The target is a STAS domain-containing protein from Chelatococcus.

Target sequence: MTGLSLTETTPDATILDVDLSGVEMTRLSALYLAINTAKDVLAVHCATSSGAVEDLLGFEVERLSFMLAAVQEEATHRLPNDLTERRARADIIARWGLECGQWRWVADGVKAANAA

Starting nanobody, numbered sequentially along the chain: QVQLVESGGGSVQAGGSLRLSCAASGNRFRFYFMGWFRQGPGKEREGVASISGVTGYTYYTDSVKGRFTISQDNAKNTIYLQMNSLKPEDTAMYFCAGASEPSPFGLDEDDYNYWGRGTQVTVSS

Folding the sequences together gives this model.
Amino acid sequence: MTGLSLTETTPDATILDVDLSGVEMTRLSALYLAINTAKDVLAVHCATSSGAVEDLLGFEVERLSFMLAAVQEEATHRLPNDLTERRARADIIARWGLECGQWRWVADGVKAANAA
Amino acid sequence: QVQLVESGGGSVQAGGSLRLSCAASGNRFRFYFMGWFRQGPGKEREGVASISGVTGYTYYTDSVKGRFTISQDNAKNTIYLQMNSLKPEDTAMYFCAGASEPSPFGLDEDDYNYWGRGTQVTVSS
């Protein structure tokens, strides 16, 4: 992989190449959970690592965090079409708020779920 | 250490246009959001426009929709605010802000942890 280096590929550039606009809301919710689970597993291992291994794992944790942000923004940006989509969207918003420690966003997710 | 530097402020007649720029220093540093906030005479600071460094989605306060456009360059370290059809009530100190943590988005200043010093925009009637 001599043609690829950290200066030629940035984590946010590769994350921004993923188009989520066509992904159904319930699939966004499943994706959120899958990515968050993977991030948590890698973060645990990153915390017990050092040197180059810690750097690589930390880099991947950060990439997955940007992917979670993208999923959350896509879900928030759309209007849900029915009750199933409303609940899936609300779940993503609430989970993102919990992950980020933002009480206001958790409240927004609960409100969105109840408006159905 | 990340620094945000605004430019492009100045004085203009009502109906005129200005373009603000904000450059973020720091080679590896990335923002989840960057945005513009403003504080008018005797008023609290309010959000104006923001853009996601992750998706490129933009957000605007209602009073500027259709008149202001936020954008970013391909490097994602510089944002711009094109302000058209300026009104006297747009007179304010405009601040560039960045959110470097995964938590914040939108137009709430509490979600931003990096701030520029501001650039003055004055709109004469």

Every structure and every verdict on binding here comes from computation, not measurement.

Q: Does changing the binder's glutamate 101 to arginine and aspartate 108 to glutamate make it a poorer binder?

A: No, it is predicted to be about equivalent, so the starting design remains the parent. Position 101 has no steady contact either way. Position 108 loses its salt bridge to target Arg104, while in a shifted pose binder Arg30 gains one to target Asp12, which may compensate.

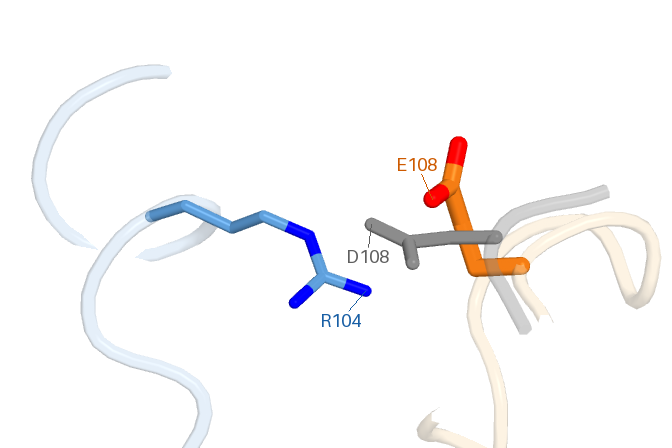
Aspartate 108 to glutamate beside target Arg104, with the old side chain gray, the new orange and the target blue. Throughout, dashed lines are the polar contacts of just the one model drawn; the discussion ignores those that don't recur across predictions.

Q: Tell me plainly, do phenylalanine 33 to leucine and serine 103 to proline help or harm?

A: They help predicted binding, and this design becomes the parent. Leu33 gives up packing on target Glu73, but Pro103 rests against target Trp105, which serine only grazed. Binder Glu101 also settles against target Cys100 and Trp105. Proline may stiffen the CDR3 loop in a useful shape, though neither change is tested alone.

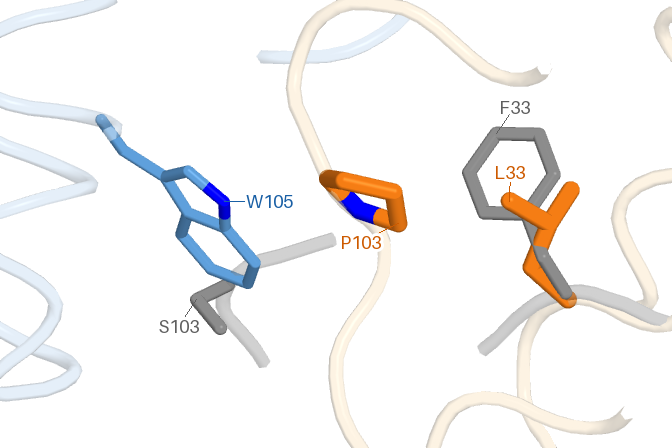
Serine 103 to proline and phenylalanine 33 to leucine, with target Trp105.

Q: Is proline 103 to glutamine, with phenylalanine 105 to proline, an upgrade?

A: No, a predicted downgrade. Gln103 only brushes target Trp105. Pro105 packs there instead of on target Asp108, and binder Glu101 loses its packing. A flexible, polar side chain at 103 may suit this aromatic surface less than a compact ring does.

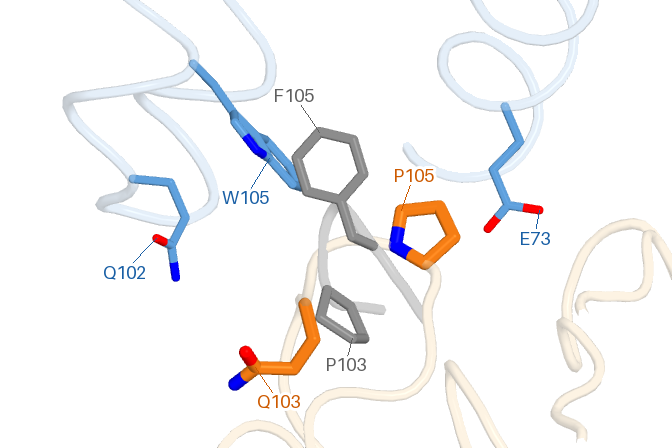
Proline 103 to glutamine and phenylalanine 105 to proline, with target Glu73, Gln102 and Trp105.

Q: Do proline 104 to tyrosine and phenylalanine 105 to tryptophan give a poorer binder than the parent?

A: Yes, poorer in the model. Pro104 lies against target Ile93 and Trp105, with a backbone hydrogen bond to target Thr76. Tyrosine reaches target Trp105 and Asp108 but loses the rest, and the new tryptophan makes little contact. The larger rings probably unseat the loop.

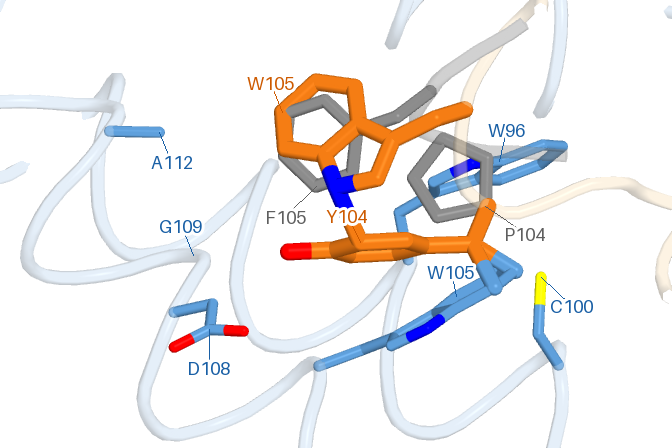
Proline 104 to tyrosine and phenylalanine 105 to tryptophan, near target Trp96, Trp105 and Asp108.

Q: Do tyrosine 57 to arginine and aspartate 111 to glutamate help or harm?

A: They harm predicted binding greatly, leaving no reliable pose. In the parent, Tyr57 hydrogen-bonds to target Glu74 and leans on target His77, while Asp111 holds target Arg104 and Trp105. Both new charges look suitable, so shape and reach may matter more.

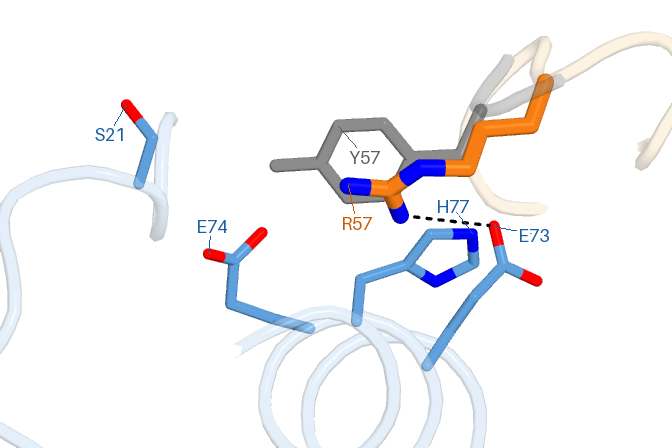
Tyrosine 57 to arginine, with target Glu73, Glu74 and His77.

Q: Is valine 54 to tyrosine, with proline 103 to valine, an upgrade?

A: No, a large predicted downgrade, and the binder cannot be placed with confidence. Val54 sits against target Ala69 and Ala70, a helix surface where tyrosine may be too bulky. The proline ring that meets target Trp105 goes too, so either change could be responsible.

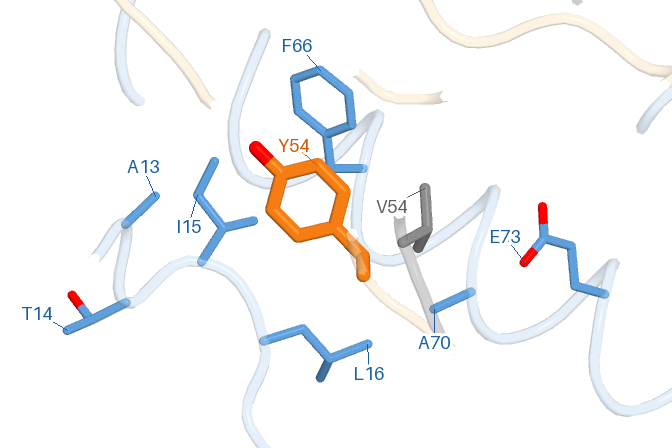
Valine 54 to tyrosine, near target Leu16, Phe66 and Ala70.

Q: Is the binder poorer with serine 52 to alanine and threonine 55 to serine?

A: Yes, far poorer by prediction, with no trustworthy pose. Both parent residues hydrogen-bond to target Glu73, and Thr55 also touches target Ala70. Alanine lacks the hydroxyl and serine lacks threonine's methyl, so these small deletions plausibly loosen the hold on that glutamate.

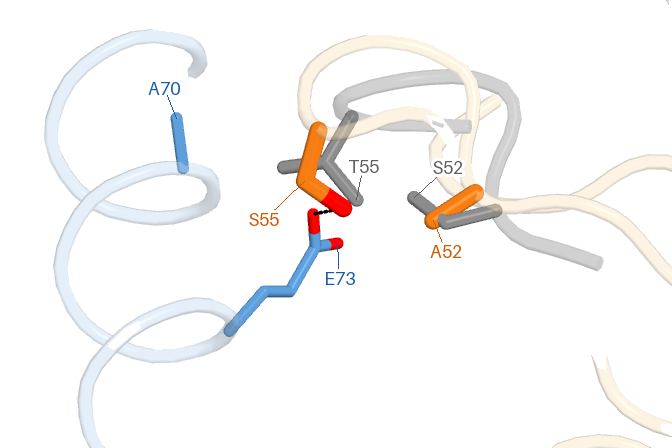
Threonine 55 to serine and serine 52 to alanine, with target Ala70 and Glu73.

Q: Plainly, do tyrosine 57 to tryptophan and proline 103 to arginine help or harm?

A: They harm modelled binding, and the binder adopts a different pose. Trp57 keeps contact with target His77 but, lacking tyrosine's hydroxyl, makes no bond to target Glu74. Arg103 leaves target Trp105 and merely skims the target's Trp96 and Cys100.

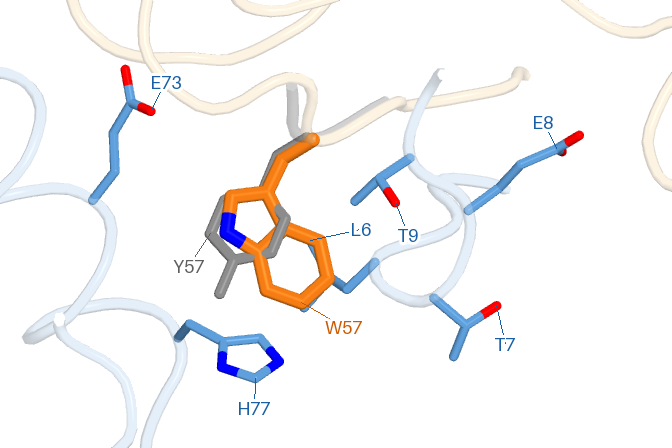
Tyrosine 57 to tryptophan, overlaid on the new pose near target Glu73 and His77.

Q: Is tyrosine 57 to tryptophan an upgrade when paired with aspartate 110 to serine?

A: No, a steep computed downgrade. The parent's Tyr57 bonds to target Glu74, and its Asp110 makes a backbone hydrogen bond with target Arg104. Disturbing both loops may be too much, but there is no dependable pose to check.

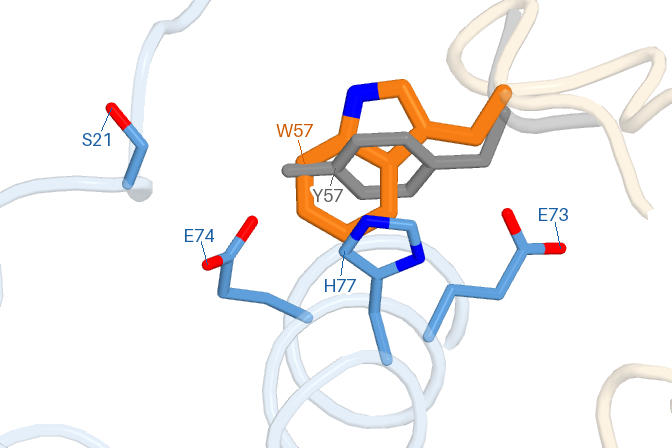
Tyrosine 57 to tryptophan, overlaid on the parent's pose near target Glu74 and His77.

Q: Do glycine 53 to threonine and proline 102 to glycine make a poorer binder?

A: Yes, a much poorer one is predicted, with its placement uncertain. Pro102 nestles among the target's Ala69, Glu73 and Trp96, making backbone hydrogen bonds to target Gln72 and Trp96. Glycine may leave that backbone too mobile. Gly53 hardly meets the target, though threonine there could strain the loop.

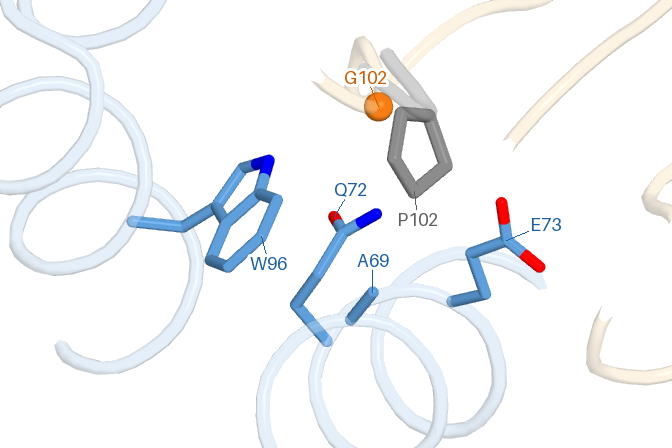
Proline 102 to glycine, with target Ala69, Gln72, Glu73 and Trp96.

Q: Does it help or harm to change proline 103 to glutamine and phenylalanine 105 to methionine?

A: It harms predicted binding. Gln103 again slips off target Trp105, binder Glu101 loses its packing, and Met105 meets target Glu73 instead of target Asp108. This casts suspicion on glutamine, although both designs containing it also replace Phe105.

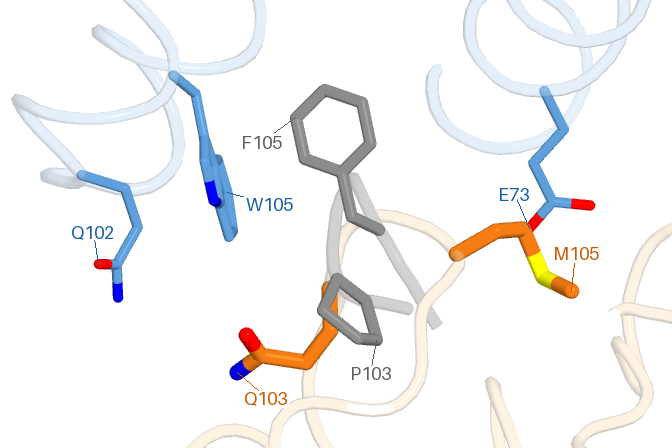
Phenylalanine 105 to methionine and proline 103 to glutamine, with target Glu73, Gln102 and Trp105.

Q: Is arginine 28 to proline, with proline 104 to glycine, an upgrade?

A: No, a modelled downgrade. Position 28 has no stable contact in either design. Gly104 loses the bond to target Thr76 and the packing on target Ile93 and Trp105. With both a larger and a smaller replacement in losing designs, proline's particular shape seems to matter.

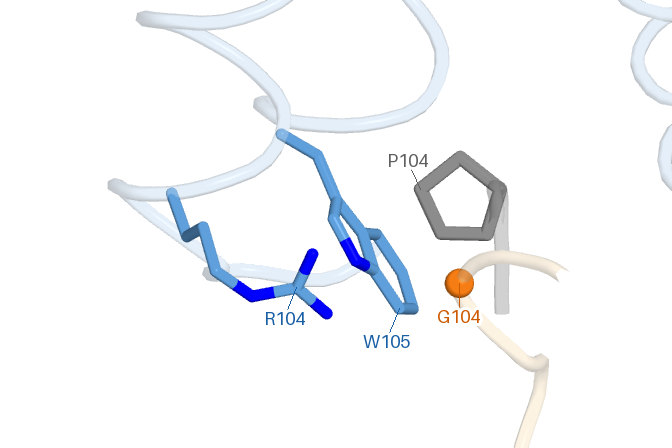
Proline 104 to glycine, with target Arg104 and Trp105.

Q: Is a design with valine 54 to threonine and phenylalanine 105 to methionine poorer than the parent?

A: Yes, it is predicted to be far poorer. Thr54 gains a hydrogen bond to target Glu73, yet Met105 makes scant contact and binder Pro102 loses its backbone bond to target Gln72. A hydroxyl may be costly to bury at 54, though the changes cannot be separated.

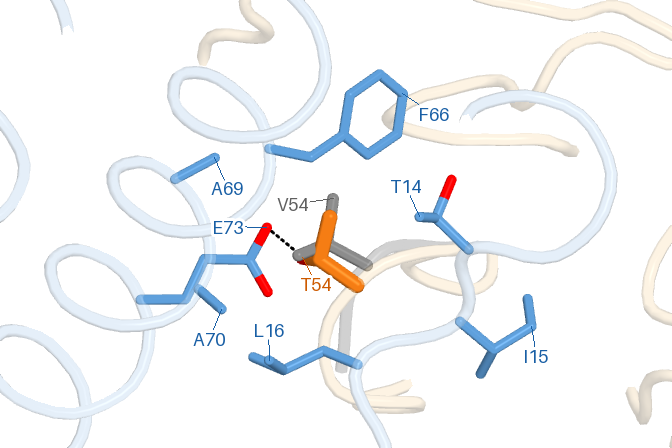
Valine 54 to threonine, near target Phe66, Ala69, Ala70 and Glu73.

Q: Tell me, do serine 52 to proline and tyrosine 57 to tryptophan help or harm?

A: They harm computed binding. Pro52 touches target Glu73 without serine's hydrogen bond, and Trp57 keeps target His77 but loses target Glu74. Binder Pro104 also loses its bond to target Thr76. Packing seems a poor substitute for hydroxyls facing these carboxylates.

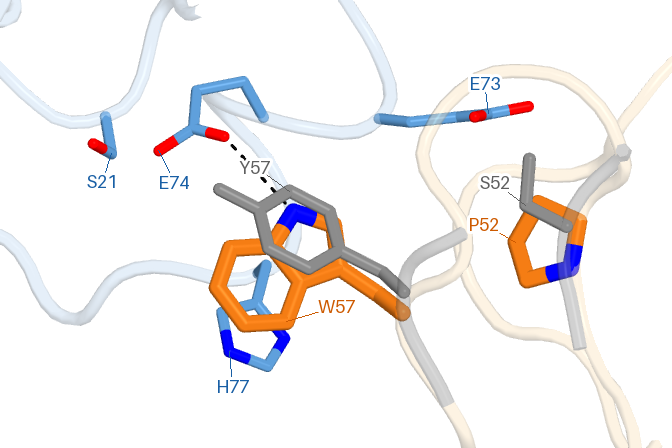
Tyrosine 57 to tryptophan and serine 52 to proline, with target Glu73, Glu74 and His77.

Q: Is aspartate 110 to serine, with aspartate 111 to serine, an upgrade?

A: No, a predicted downgrade. Asp110 makes a backbone bond with target Arg104, while Asp111 forms a salt bridge with it and hydrogen-bonds to target Trp105. Neither serine holds a lasting contact, suggesting that this patch needs negative charge.

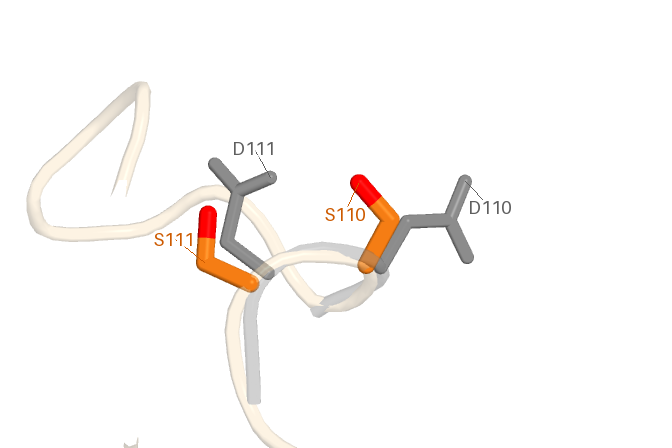
Aspartate 110 to serine and aspartate 111 to serine, with the parent laid onto the new pose.

Q: Do tyrosine 32 to phenylalanine and valine 54 to leucine give a poorer binder?

A: No, a better one is predicted, and it becomes the parent. The pose shifts but the partners stay: target Phe66 for position 32, target Ala69 and Ala70 for 54. The contacts alone do not explain the gain, though more hydrophobic side chains may suit this nonpolar patch.

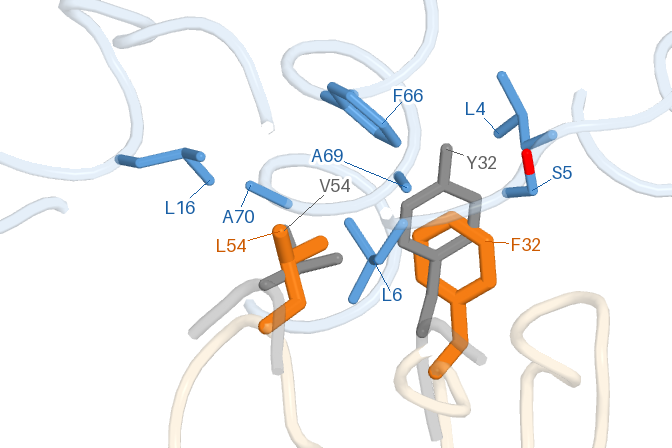
Valine 54 to leucine and tyrosine 32 to phenylalanine, near target Phe66, Ala69 and Ala70.

Q: Do proline 102 to isoleucine and aspartate 108 to glutamate help or harm?

A: They help predicted binding, and both are kept. Ile102 retains the backbone bonds to target Gln72 and Trp96, while its packing moves from target Ala69 and Trp96 to target Glu73. Those bonds evidently do not require proline. Binder position 108 has no steady contact before or after, making isoleucine the likelier contributor, though it is not tested alone.

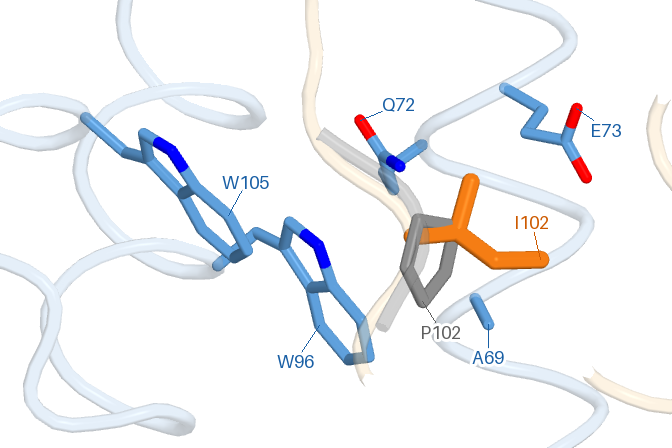
Proline 102 to isoleucine, near target Ala69, Gln72, Glu73 and Trp96.

That design is the best overall, carrying Phe32, Leu33, Leu54, Ile102, Pro103 and Glu108. It is predicted to bind far better than the start, with moderate confidence in the modelled interface.

Final sequence: QVQLVESGGGSVQAGGSLRLSCAASGNRFRFFLMGWFRQGPGKEREGVASISGLTGYTYYTDSVKGRFTISQDNAKNTIYLQMNSLKPEDTAMYFCAGASEIPPFGLEEDDYNYWGRGTQVTVSS

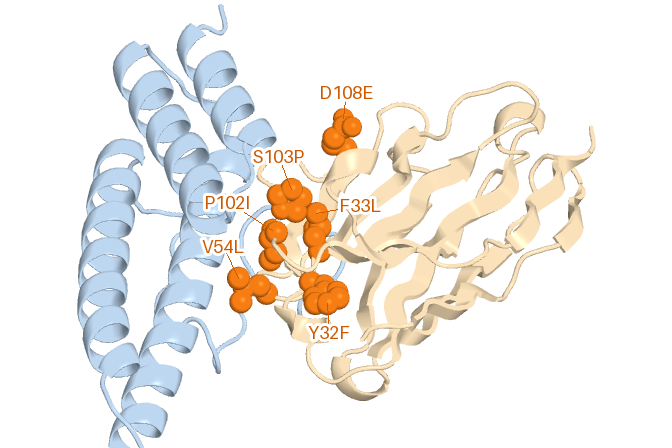
The final complex, with the target pale blue, the binder pale orange and changed side chains as orange spheres.

So what does this target want? In CDR2, the predictions favor hydroxyls facing its glutamates: binder Ser52 and Thr55 at target Glu73, and binder Tyr57 at target Glu74. Between them, they favor an aliphatic side chain such as Leu54 against the target's Phe66, Ala69 and Ala70.

In CDR3, they favor a nonpolar run. Binder Ile102 keeps the backbone bonds to target Gln72 and Trp96, Pro103 and Pro104 cover target Trp105, and Phe105 lies on target Ile93 and Asp108. Further along, the binder's acidic Asp110 and Asp111 hold target Arg104.

They disfavor designs that strip those hydroxyls or acids, put tyrosine or threonine at 54, introduce glycine at 102 or 104, or replace the rings at 103 to 105. Since every change comes paired with another, each single-position preference remains an inference.